# Mutations in a minibinder against a Lacticaseibacillus YdhG-like protein

The binder covered a mixed surface of strands, loops and helix on a YdhG-like domain-containing protein from Lacticaseibacillus. All structures and outcomes below were computed, and none was measured.

Target sequence: MGSLAEWYQRIPTPDDLTRVESLFANMQAQFPQLKLEFKWNQPMFTDHGTFIMGFNPSKKHLAVAIEPQTMTRFIPQIDKAGYDHSQIIRFPWHKPLDEQLIHDLIAYTIDQKKDATTFWQR

Starting binder: MKELKKEMNKIFDEALDNPDFLKDVLKGYQKGKAYDYLFKIASKNPYEGLMIILFGLYLEKVYKEKGKVTIEDLKEIFKKIKEIILKEIEDNE

The predicted pose of the binder on its target:
Amino acid sequence: MGSLAEWYQRIPTPDDLTRVESLFANMQAQFPQLKLEFKWNQPMFTDHGTFIMGFNPSKKHLAVAIEPQTMTRFIPQIDKAGYDHSQIIRFPWHKPLDEQLIHDLIAYTIDQKKDATTFWQR
Amino acid sequence: MKELKKEMNKIFDEALDNPDFLKDVLKGYQKGKAYDYLFKIASKNPYEGLMIILFGLYLEKVYKEKGKVTIEDLKEIFKKIKEIILKEIEDNE
């Protein structure tokens, strides 16, 4: 029942919203094959119908969901950036949003899934 | 927020203690009904989408690693999802 407009209203501050909107625009510009879809009450990036990256805000951070294989590959870079992670990465609003890291996560996932025919990576 | 956390705990604990539900999840995966049942219970919950994504990611990972998914695998998957979601609820307070 939700919408992207309603989802944006969950973002804590106007500055945080601007950063998220800029992030979405920049990634779509850098990866023209990406689709920003609204699915299961949240935005996500997909590529040729496969899952690339999902987004959920809270008061303290932007939670970013990625494929397990991508997570494993980038743990050293995520740790170096100081972000908390499990099967999601927590990007605190009080720290800069590391768009280069997000770019690299997307790029790797697109490459890993270039021949994929299913939504989730096998 | 204590109420959402208690509600989510109850939902996950009831699922973990319900073998018929877990069997239905295994049988109904390709039809989507097991997802609908689980997340219909949590439908007024801002974490619905994250729960669905985590379930999909973990399920396919287990299948890739083992060639099958068992009831015990499902229990472990739900435990991992529970841990993540409860932390998200705490961090949203």

Binder helix 4 lay on a largely nonpolar patch formed by target W40, M44, F51 and W120. Helix 5 faced a more polar area around target H61 and R90. Each trial was compared with the baseline, the best design up to that point.

## Trial 1: position 53

With I to T at position 53, predicted affinity was neither gained nor lost. In helix 4, isoleucine had packed against target W40, Q42, M44, F51 and W120. Threonine kept F51 and W120 and hydrogen-bonded to Q42, which may have offset the lost packing. The baseline stood.

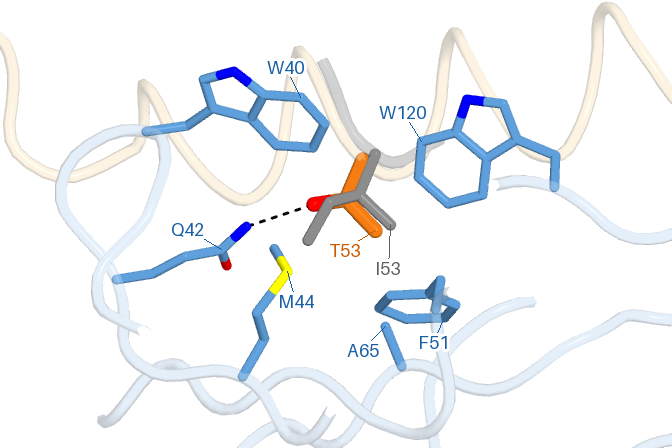
I to T at position 53 near target W40, Q42, F51 and W120, with the old side chain gray, the new one orange and target residues blue. Throughout, dashed lines are the polar contacts of just the one model drawn; some don't hold up in repeat predictions, and the text doesn't count them.

## Trial 2: position 88

For E to K at position 88, the predicted verdict was severe impairment. This helix 5 glutamate had formed a salt bridge with target R90, hydrogen-bonded to target H61 and touched target I88. The variant could not be placed reliably, plausibly because lysine set a positive charge beside R90. It was discarded.

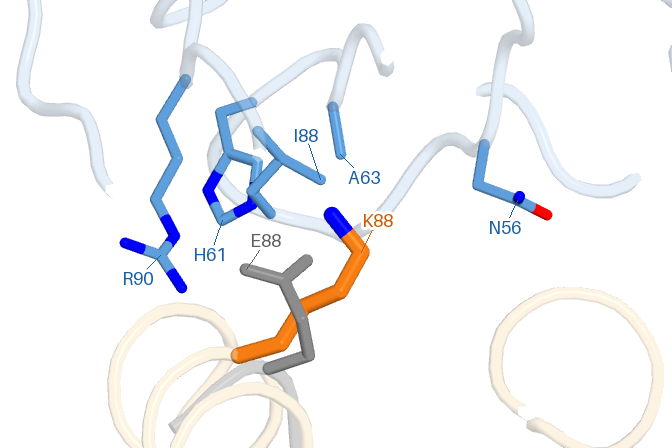
E to K at position 88, laid onto the earlier pose near target H61, I88 and R90.

## Trial 3: position 87

The variant with K to R at position 87 showed a predicted affinity gain. Lysine had only rested against target R90. Arginine did so too and added a salt bridge to target D84, while binder D91 paired with target K60. These links apparently outweighed the like charge of R90. This became the baseline.

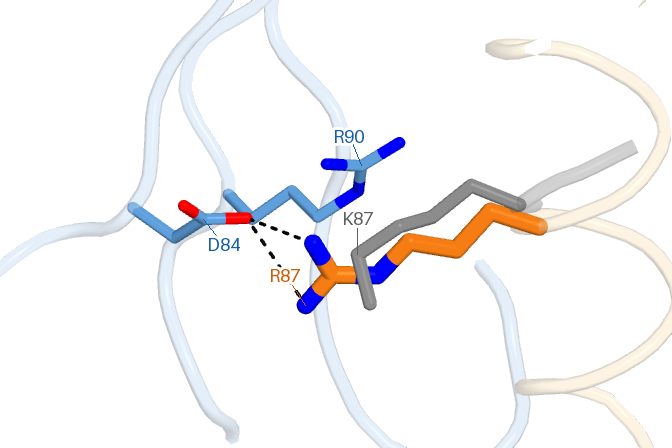
K to R at position 87, with target D84 and R90.

## Trial 4: position 53

On the new baseline, I to T at position 53 loosened the modelled hold. Threonine again bonded to target Q42 and gave up W40, and helix 5 lost some packing on target K60, H61 and I88. The contacts did not clearly explain why the outcome differed from trial 1. Isoleucine stayed.

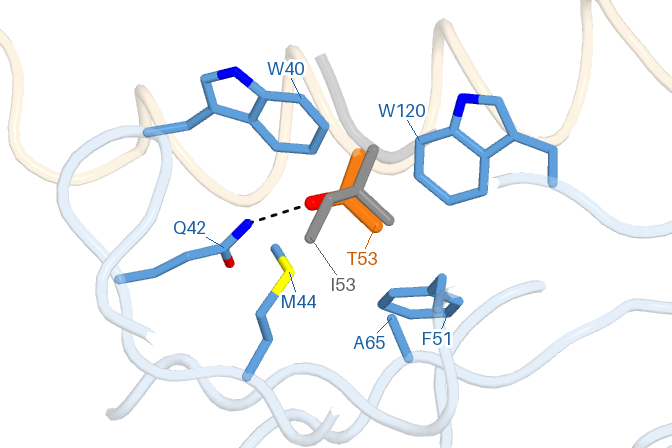
I to T at position 53, with target W40, Q42, M44, F51 and W120.

## Trial 5: position 49

For predicted binding, G to Y at position 49 was highly detrimental. The helix 4 glycine had made a backbone-to-backbone hydrogen bond with target W40, and the variant had no dependable binding geometry. Such a close approach probably left no room for a ring. Glycine was retained.

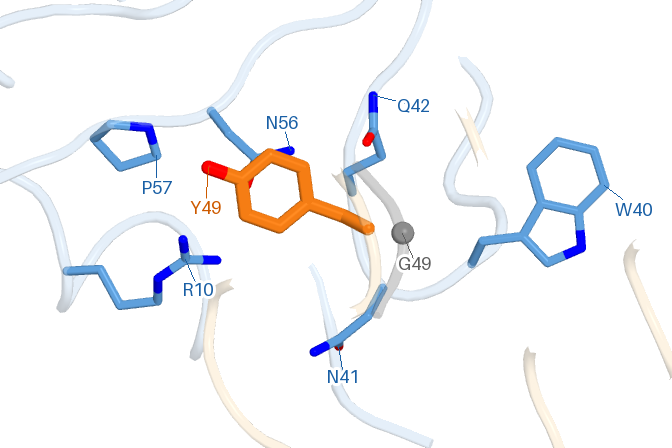
G to Y at position 49, with target R10, W40, N41 and Q42.

## Trial 6: position 91

As a result of D to E at position 91, predicted affinity was lost. Near the end of helix 5, aspartate had packed on target K60 and H61 and formed a salt bridge with K60. Glutamate kept H61 and gained a backbone bond to target K59, but lost the bridge, suggesting that length mattered as well as charge. It was rejected.

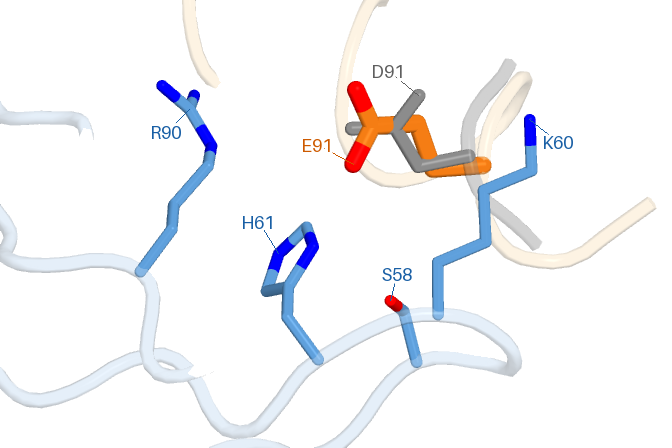
D to E at position 91, with target S58, K60, H61 and R90.

## Trial 7: position 93

When E to D at position 93 was introduced, the computed verdict was essentially no change. Either side chain at the binder's C-terminus only grazed target K59, so shortening it had little to disturb. The baseline was kept.

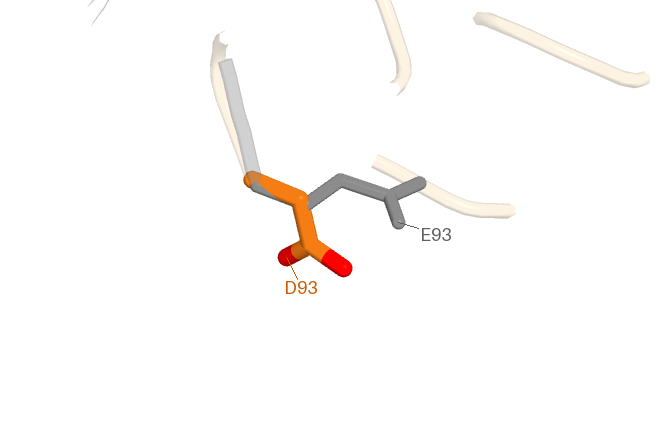
E to D at position 93, with no target residue close enough to draw.

## Trial 8: position 57

The variant with L to Y at position 57 showed a large predicted affinity loss. Leucine had sat in helix 4 among target F51, E67, P68, Q87 and W120. No convincing complex emerged with tyrosine, whose ring and hydroxyl probably overfilled this enclosed site. Leucine stayed.

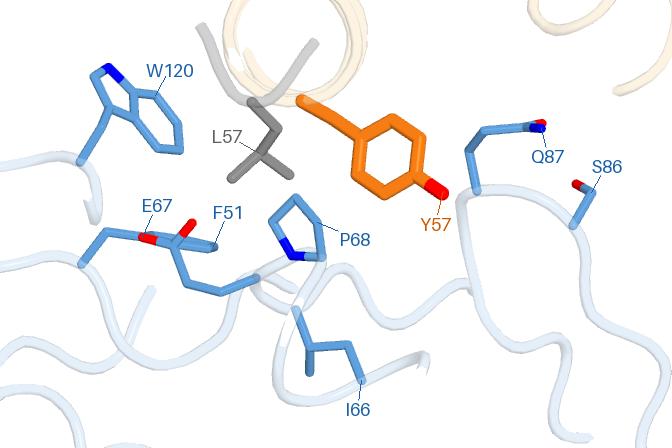
L to Y at position 57, with target F51, E67, P68, Q87 and W120.

## Trial 9: position 49

G to T at position 49 left the modelled hold much looser. Threonine packed on target W40 and N41, and its backbone bonded to Q42 instead of W40. Binder Y35, F39 and P46 gained contacts while helix 5 lost some, suggesting that even a small side chain shifted the binder. It was dropped.

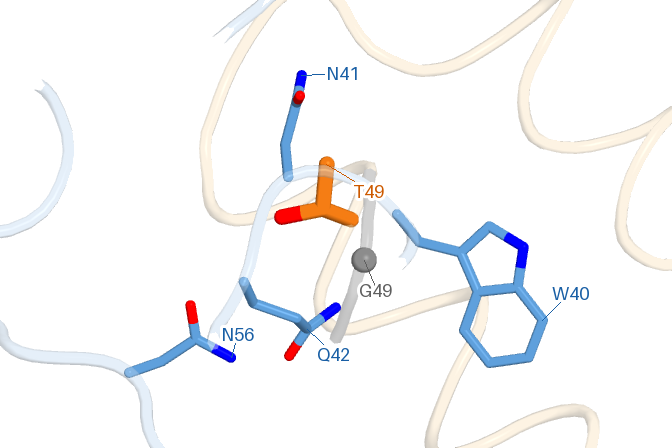
G to T at position 49, with target W40, N41 and Q42.

## Trial 10: position 64

As far as predicted binding went, K to N at position 64 was beneficial. This helix 4 lysine had packed on target R122 and hydrogen-bonded to its backbone. Asparagine kept the packing and bonded to the backbone of target Q121 instead. Removing a positive charge beside R122 may have helped. This became the baseline.

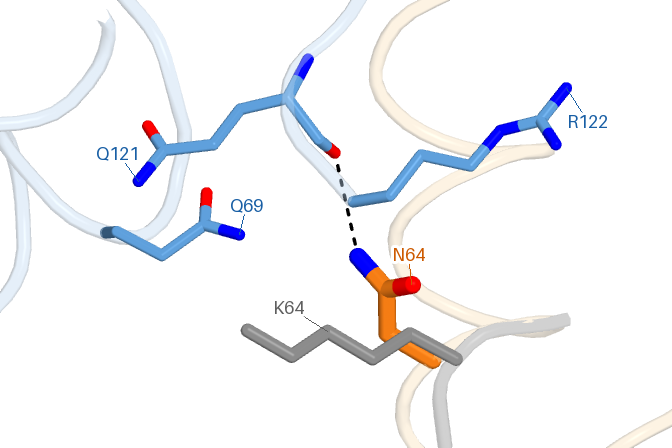
K to N at position 64, with target Q69, Q121 and R122.

## Trial 11: position 53

With I to H at position 53, much predicted affinity was lost. Isoleucine had nestled among target W40, Q42, M44, F51 and W120, whereas the variant's placement was uncertain. A rigid, polar ring probably fitted poorly where the smaller threonine could still sit. The baseline stood.

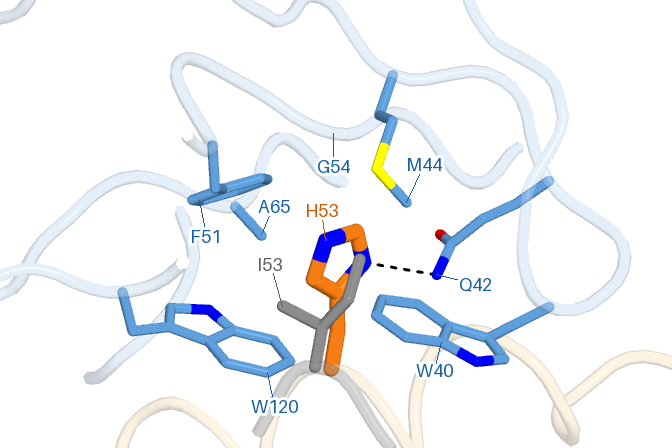
I to H at position 53, with target W40, Q42, M44, F51 and W120.

## Trial 12: position 49

For G to Q at position 49, the predicted verdict was impairment. Glutamine hydrogen-bonded to target R10 and touched N41, but the backbone bond to W40 again gave way to one with Q42. Binder R87 also lost its bridge to target D84. The new contacts apparently did not repay the disturbance, and glycine stayed.

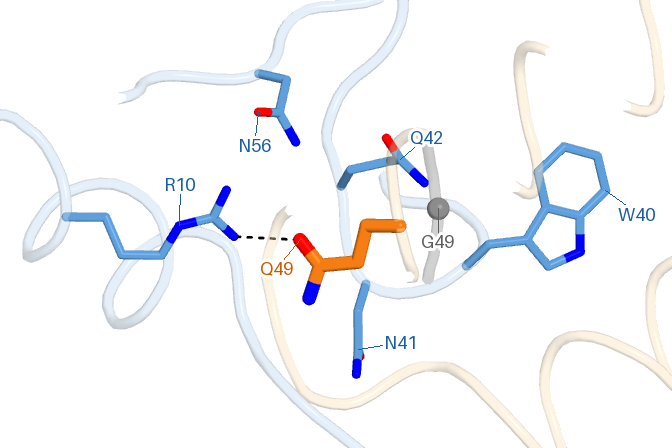
G to Q at position 49, with target R10, W40, N41 and Q42.

## Trial 13: positions 60, 87 and 88

The variant combining E to D at position 60, R to E at position 87 and E to R at position 88 showed a steep predicted loss, with no trustworthy placement. The original residues had formed salt bridges with target R122, D84 and R90, respectively. Both charge reversals plausibly created repulsion, although no single mutation could be blamed. None was kept.

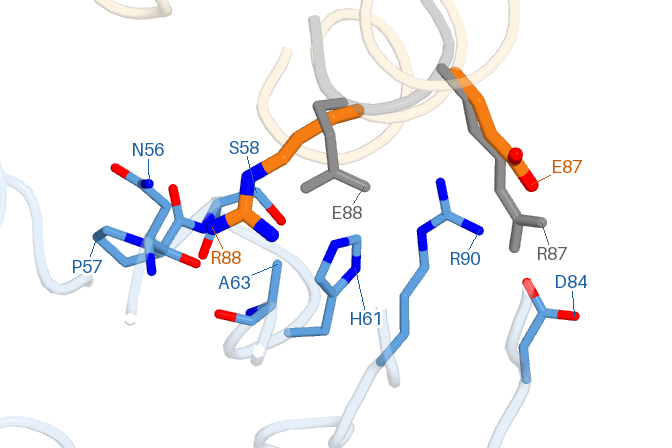
R to E at position 87 and E to R at position 88, laid onto the earlier pose near target H61, D84 and R90.

## Trial 14: positions 16, 44 and 58

Together, L to I at position 16, K to D at position 44 and Y to L at position 58 tightened the modelled hold. Positions 16 (helix 1) and 44 (a loop) made no lasting target contact before or after. In helix 4, leucine packed on target Q87 as tyrosine had, while binder L57 lost that contact. The contacts did not explain the gain or single out a mutation. All three entered the baseline.

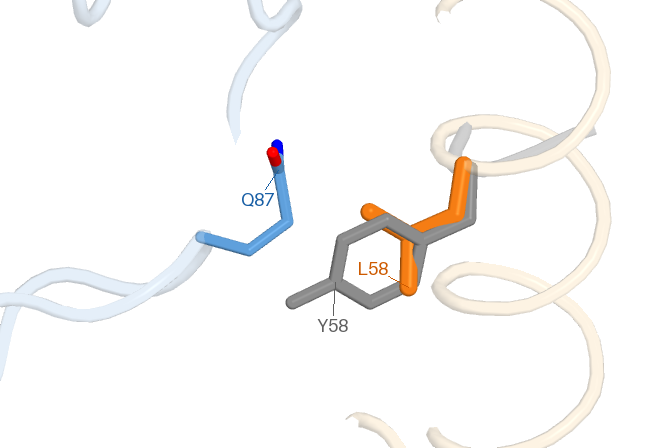
Y to L at position 58, with target Q87.

## Trial 15: position 92

For predicted binding, N to S at position 92 was neutral. At the end of helix 5, asparagine had packed on target S58 and bonded to the backbone of K59. Serine merely brushed target P57, S58 and K59, so those contacts seemed dispensable. The baseline was unchanged.

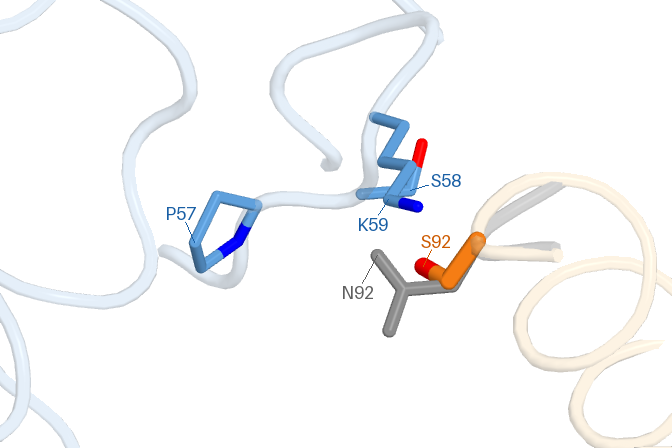
N to S at position 92, with target P57, S58 and K59.

## Trial 16: position 53

With I to T at position 53 on this baseline, predicted affinity stayed about level. Threonine again exchanged packing on target W40, Q42 and M44 for a hydrogen bond to Q42. Across backgrounds, this trade was at best even, and isoleucine remained.

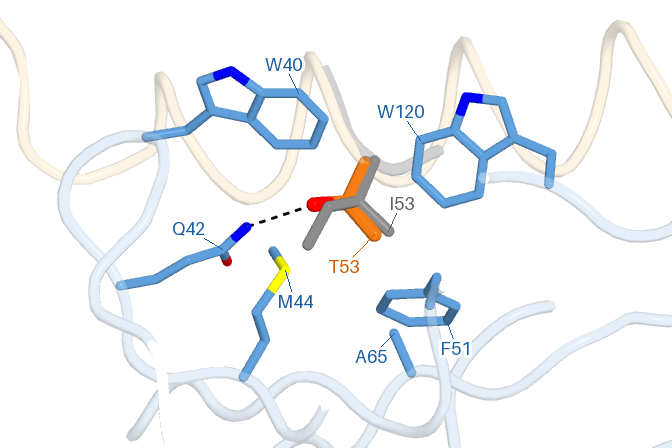
I to T at position 53, with target W40, Q42, M44, F51 and W120.

## Trial 17: positions 60, 87 and 91

When E to V at position 60, R to F at position 87 and D to L at position 91 were combined, the predicted verdict was severe impairment. Valine packed on target P68, W120 and Q121, phenylalanine on R90 and leucine on H61. However, the salt bridges to target R122, D84 and K60 disappeared, as did the contacts of binder N64. Nonpolar packing apparently could not replace them collectively, and the set was rejected.

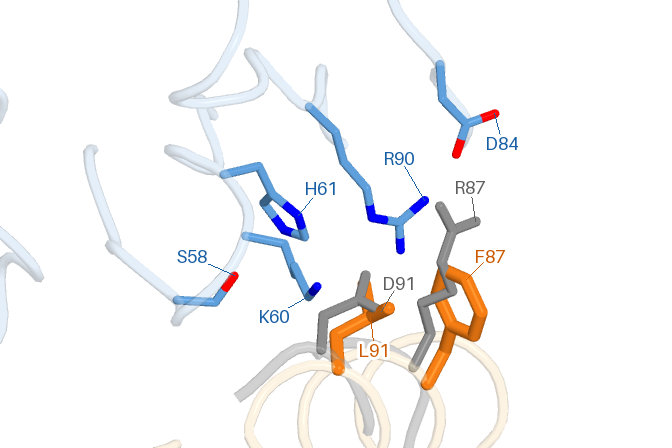
R to F at position 87 and D to L at position 91, with target K60, H61, D84 and R90.

## The final design and the target's preferences

The best design came from trial 14 and also carried the mutations from trials 3 and 10. Its interface was modelled with confidence, and its predicted binding far exceeded that of the starting binder.

Final binder: MKELKKEMNKIFDEAIDNPDFLKDVLKGYQKGKAYDYLFKIASDNPYEGLMIILFGLLLEKVYNEKGKVTIEDLKEIFKKIKEIILREIEDNE

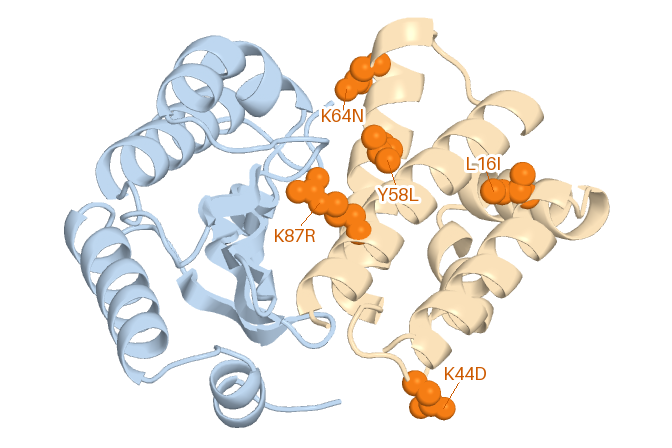
The final complex, with the target pale blue, the binder pale orange and side chains that differ from the start as orange spheres.

On helix 4, the predictions favored glycine at binder position 49, close to target W40 and Q42, and aliphatic side chains at 53 and 57 against target F51 and W120. Any tested side chain at 49, or a ring at 53 or 57, lowered predicted affinity. Position 64 was better served by neutral asparagine than by lysine beside target R122.

Around this core, the predictions favored complementary charges: binder R87 facing target D84, binder E88 facing target R90 and H61, and the short binder D91 facing target K60. Binder E60 paired with target R122, although it was never mutated alone. Positions 92 and 93 tolerated conservative changes. The modelled outcomes argued against a positive charge at 88, a longer acid at 91, and wholesale replacement of the salt bridges with nonpolar residues.